# A nanobody against a Bacillales four-helix bundle

The target is a four-helix bundle protein from Bacillales, possibly a single domain of it. The binding site combines helical surfaces with the N-terminus and a loop.

Target sequence: MTVFAKCRDLIAYTFQITNNTTRFPKRIRFTVTNRLQEMTLLMYENLLMANEIFPVDAEDVRERKRYQQKTLALSKQVLFLIELSLEQGRIEAGSASYWSGLVEEVQKLTGKWMQSDSRRFQNL

Starting nanobody: QLQLVESGGGLVQAGGSLRLSCTASGRIFIMGWFRQGPGKEREFVASIDWVDGSTYYADSVKGRFTISRDNAKNTLYLQMNSLKSEDTAVYYCAKSLLGFIAEDDITTDDFDVWGKGTRVTVSS

Here is the predicted structure of the unmutated complex.
């Protein structure tokens, strides 16, 4: 299972749920809807950037890790906005749980990737 | 797209051994072996992390098969011991372009470059 596959699932669901104009009306488009959509796309983008680096020295390892860490930071913001959307009555608890579950899978796989890199590149 | 070339397949009696090899080119993070038995889906056999040598095995082959690599020759190996009739299949070498694959659900979707396969027949 790849983190990219899980991140694509998250992006697809995020667009699906936030394109519901009854739940996510125009007045919050520029503050909540666009931010959620953009952040999930940026999560994918940062993972892709990390994957393009084949480390040959410690600086490469740090740069690769920085991209992975950006994905994790963005994921926490996504979780916050999901929780806020639930609190504001925009989504139901089942949807919030499922949506958060997709984010948490990306977090888990990104964390495992970073652990693998720590072993893999410990002597650089 | 790069090609992978498998060799070493053949006919062997149950309890016997075979060694498969696969020559690859280019940058390698992860390589593996899959197999497809008659009327079955292609299934995971074993994988190896090219950087640190970490290995993973399907439960059905653990203790009987050994995956290994020769970094200097860019060659992947599968030593198959204590062969059973259930091991009869076409064996495929595979290479991932991804820098990481989580071990808990390795599937064909995790691999991008495939060999043509080499047939292994285990007679009872």

All structures and binding effects here come from evaluating computer models, not from experiments. Numbering is sequential along each chain, rather than by an antibody scheme. Each variant is built on and compared with the baseline, the best design so far.

## Around target F54 and R120

Q: Binder R27 rests against target F54. What does R27D do?

A: It is predicted to be harmless but no help, so the baseline stays. The variant cannot be placed reliably, leaving no contacts to explain this.

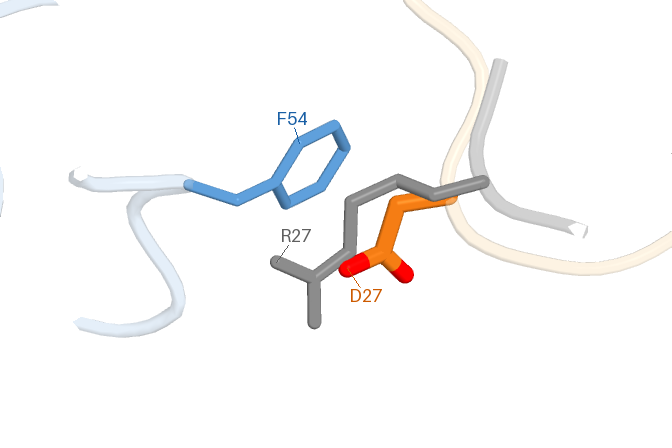
R27D beside target F54, with the old side chain gray, the new one orange and the target blue. Throughout, dashed lines are the polar contacts of just the one model drawn; the description keeps to bonds found in a majority of the models.

Q: Binder V51 touches target R120, and the backbone of binder G99 hydrogen-bonds to target N51 and R120. How does V51I/G99S fare?

A: It is predicted to strengthen binding greatly and becomes the baseline. S99 keeps the backbone bonds and adds hydrogen bonds to target N51 and R64. I51 extends to target F121, and binder D52 now meets target R120. Both the small hydroxyl and the extra hydrophobic reach may contribute.

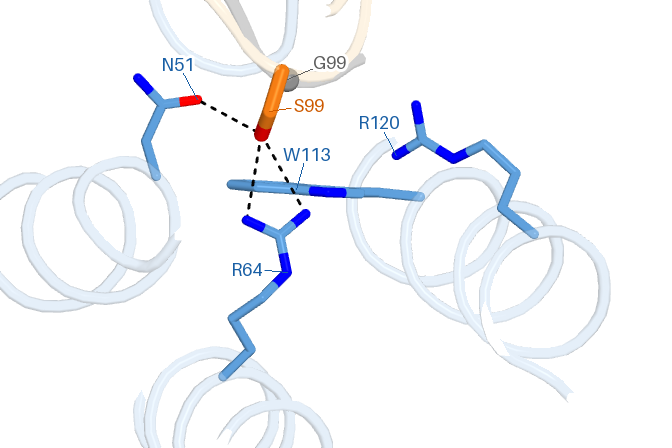
G99S among target N51, R64, W113 and R120.

Q: Binder I28 grazes target F54, binder D49 forms a salt bridge with target R120, and binder F100 lies on target K112, W113 and S116. What follows from I28F/D49Y/F100I?

A: This is a poorer predicted binder. The nanobody shifts, F28 finds no stable partner, Y49 replaces the bridge with packing, and I100 settles against target R64, R120 and F121. The rearranged fit may be less snug.

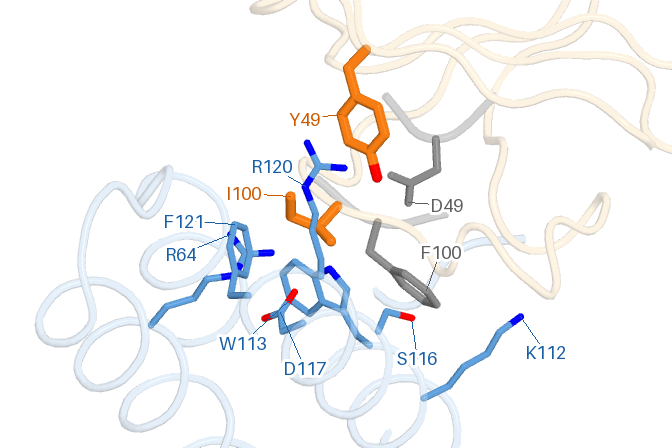
F100I and D49Y near target R64, K112, W113, R120 and F121.

## The target's N-terminus and its neighbors

Q: Binder R27 contacts target F54, while binder D104 and D105 make main-chain hydrogen bonds with target M1. What about R27A/D104R/D105F?

A: The calculation disfavors it. A27 and F105 preserve the old contacts, but R104 gives up its bond and sits near target K108 and K112, where like charges probably repel.

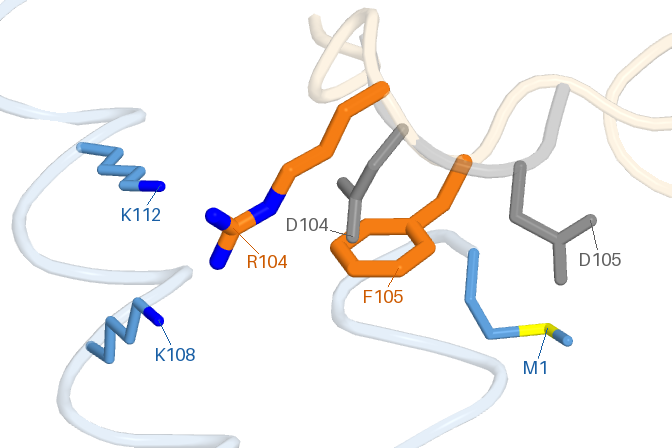
D104R and D105F with target M1, K108 and K112.

Q: Binder D49 pairs with target R120. Binder D105 bonds to the backbone of target M1, which binder I106 brushes. Where does D49R/D105L/I106Q lead?

A: It is predicted to weaken binding sharply, and no dependable pose emerges. Arginine facing target R120 is a plausible cause, though the mutations are not separated.

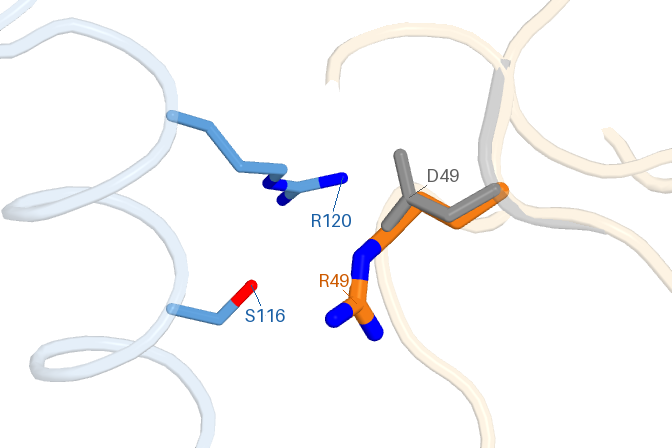
D49R, laid onto the earlier design's pose, near target S116 and R120.

Q: Binder I101 lightly touches target M1 and T2, beside the backbone bond from binder D105 to target M1. How does I101W/D105Y compare?

A: It is predicted to be harmful. W101 only skims target T2, and Y105 retains the backbone bond. The rings gain no real packing, although the contacts do not explain the decline.

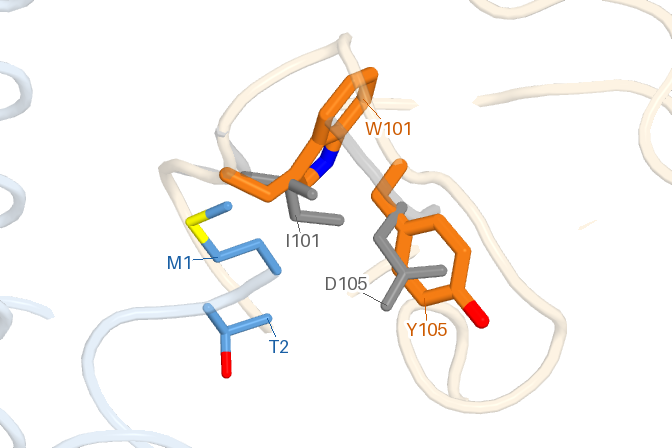
D105Y and I101W beside target M1 and T2.

## The patch of target F54, R120 and F121

Q: Binder F29 leans on target F54. What happens with F29W?

A: The result is a better predicted binder, and W29 is carried forward. It keeps target F54 and reaches target R120 and F121, while binder I51 also gains target F54. The broader ring probably helps by spanning loop and helix.

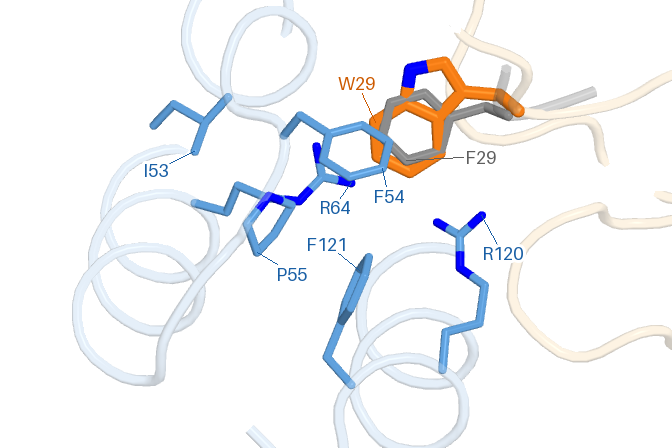
F29W with target F54, P55, R120 and F121.

Q: Binder D49 still forms its salt bridge with target R120. What does D49Y do alone?

A: Predicted binding is about unchanged, so D49 stays. Y49 lies against target R120, which gains a salt bridge from binder D52 and a hydrogen bond from binder S54. These may offset the lost bridge and the backbone bonds lost at binder S99 and A102.

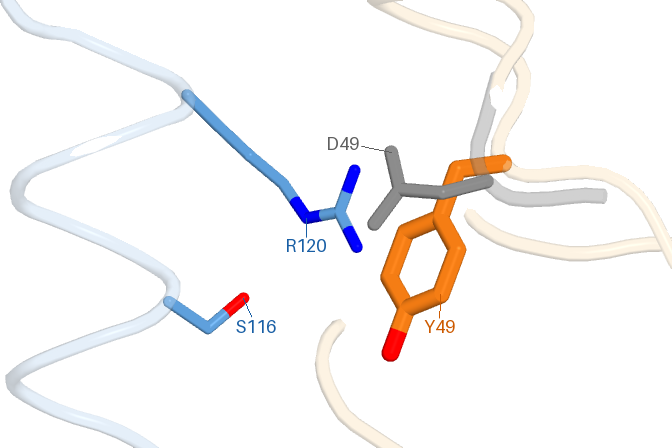
D49Y beside target S116 and R120.

Q: Binder R27 and D52 touch target F54 and R120 respectively, and binder A102 shares a backbone bond with target M1. How does R27V/D52W/A102F turn out?

A: It is strongly disfavored by the calculation. In a shifted pose, W52 meets target F54, F121 and L124, F102 meets target K112 and W113, and V27 loses steady contact. Binder W29, I51 and L98 each lose packing, suggesting that the new rings displace established interactions.

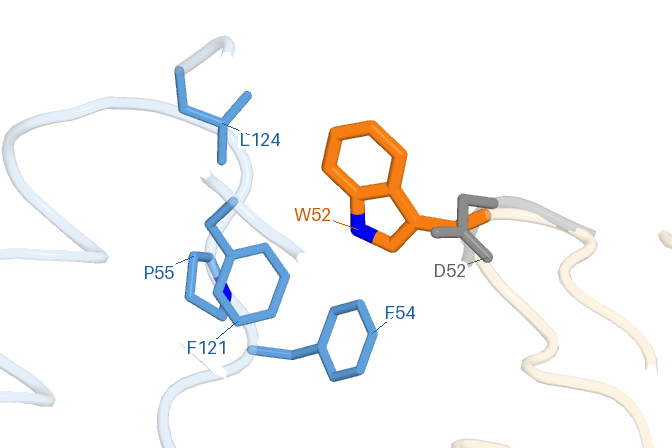
D52W near target F54, P55, F121 and L124, with the old binder laid onto the new pose.

## Around target K112 and N51

Q: Binder A102 and D110 hydrogen-bond to the backbone of target M1, while binder T108 has no lasting target contact. What comes of A102D/T108V/D110G?

A: It is predicted to be helpful and becomes the baseline. D102 sits against target L109 and forms a salt bridge with target K112. V108 remains unengaged, G110 grazes target T2, and binder D105 gains a hydrogen bond to target M1. Charge pairing is a likely benefit, but no variant isolates it.

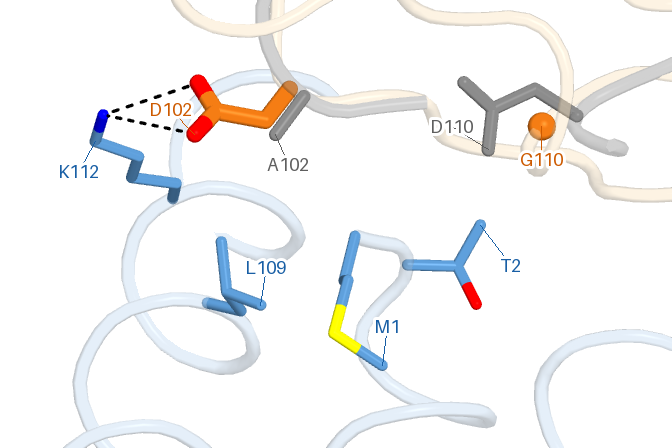
A102D and D110G with target M1, T2, L109 and K112.

Q: Binder D52 rests on target R120, and binder S99 hydrogen-bonds to target N51, R64 and R120. What does D52E/S99L do?

A: It gives a much poorer predicted binder. L99 keeps the backbone bonds and touches target R64, but its side chain cannot hydrogen-bond. E52 makes only glancing contacts, binder I51 loses packing, and binder L97 loses its bond to target N51. Both mutations may contribute.

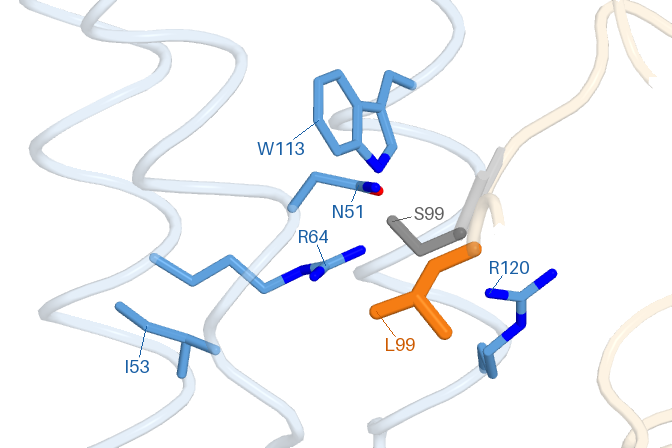
S99L among target N51, I53, R64 and R120.

Q: The hydroxyl of binder S99 bonds to target N51 and R64. How does S99Y compare?

A: It is predicted to weaken binding greatly. Y99 retains the backbone bonds and lies against target V3, F4 and N51, but the side-chain hydrogen bonds vanish. Tyrosine probably holds its hydroxyl too far out to replace serine's.

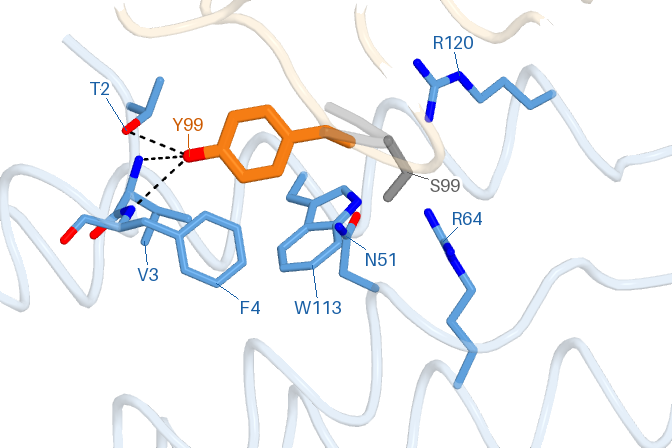
S99Y with target V3, F4, N51, R64 and R120.

Q: Binder I51 contacts target F54, R120 and F121; binder L98 covers target T2 and F4; binder F100 meets target K112, W113 and S116. What about I51M/L98T/F100W?

A: The calculation disfavors it. W100 adds target L109 and R120 and a hydrogen bond to target S116. However, M51 loses target R120, T98 loses target T2, and binder W29 trades target F121 for P55. These losses may outweigh the gains.

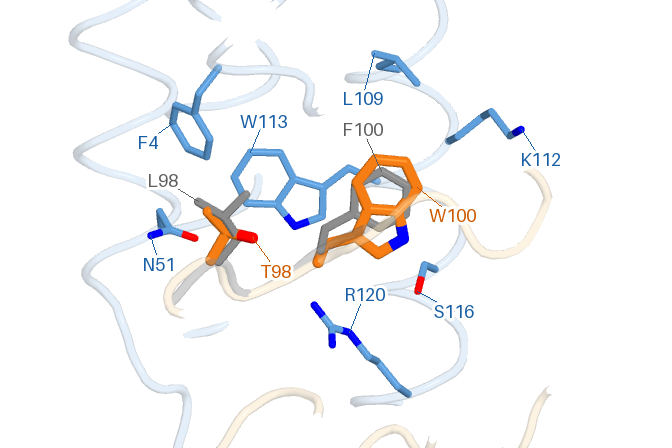
F100W and L98T near target F4, L109, K112, W113, S116 and R120.

Q: With binder I51 on that same patch and binder S99 bonded to target N51, R64 and R120, how does I51L/S99Y fare?

A: It is predicted to be very harmful. The pose is too uncertain to read, but the outcome resembles S99Y alone, so leucine apparently offers no rescue.

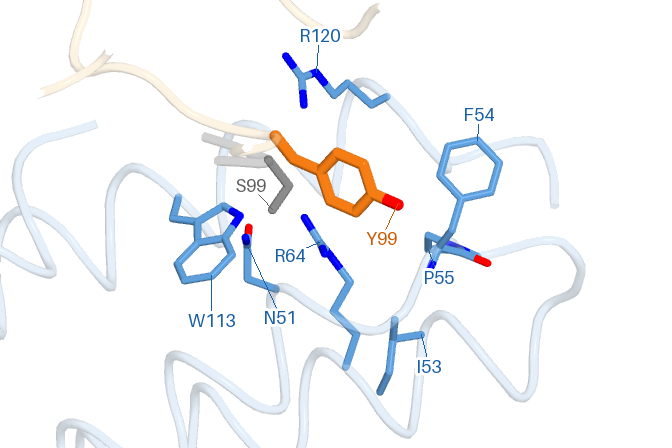
S99Y, laid onto the earlier design's pose, near target N51, F54, R64 and R120.

Q: Binder R27 touches target F54, and binder F100 spans target K112, W113 and S116. What is the effect of R27A/F100M?

A: It is a far poorer predicted binder. A27 has no stable contact, M100 misses target S116, and binder I51 loses target F121. The earlier tolerance of R27D hints that losing the ring matters more, though F100M is not tested alone.

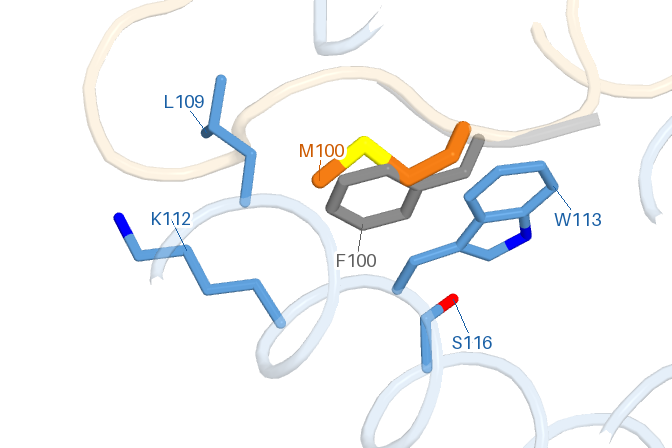
F100M beside target L109, K112, W113 and S116.

## The whole interface

The best design carries F29W/V51I/G99S/A102D/T108V/D110G. It is a far better predicted binder than the start, and its interface is modelled with confidence.

Final sequence: QLQLVESGGGLVQAGGSLRLSCTASGRIWIMGWFRQGPGKEREFVASIDWIDGSTYYADSVKGRFTISRDNAKNTLYLQMNSLKSEDTAVYYCAKSLLSFIDEDDITVDGFDVWGKGTRVTVSS

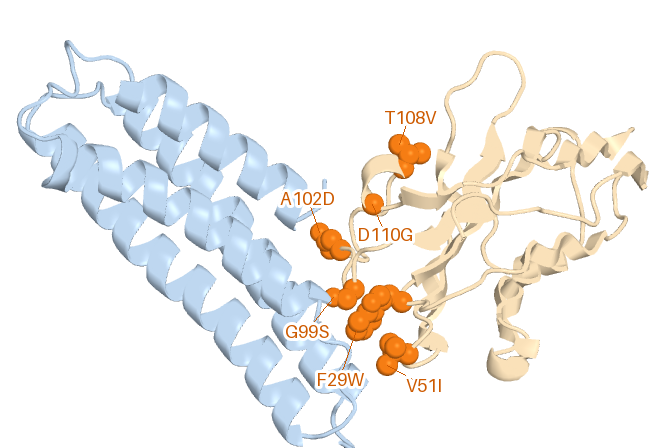
The final complex, with the target pale blue, the binder pale orange and side chains that differ from the start as orange spheres.

The predictions favor a broad aromatic at binder position 29 and a branched hydrophobic residue at 51, together covering target F54, R120 and F121. At binder 99 they favor serine, whose small polar side chain bonds to target N51 and R64. Single mutations support W29 and S99, while the other preferences rest on combinations.

The favored design also keeps binder L98 on target T2 and F4, binder F100 against the helix around target W113, and acidic binder D102 and D104 beside target K112. Binder 27 and 49 tolerate some change. The calculations argue against bulk at binder 99 and, less directly, against replacing binder F100, adding large rings at binder 52 and 102 together, or placing positive charge near target K108, K112 and R120.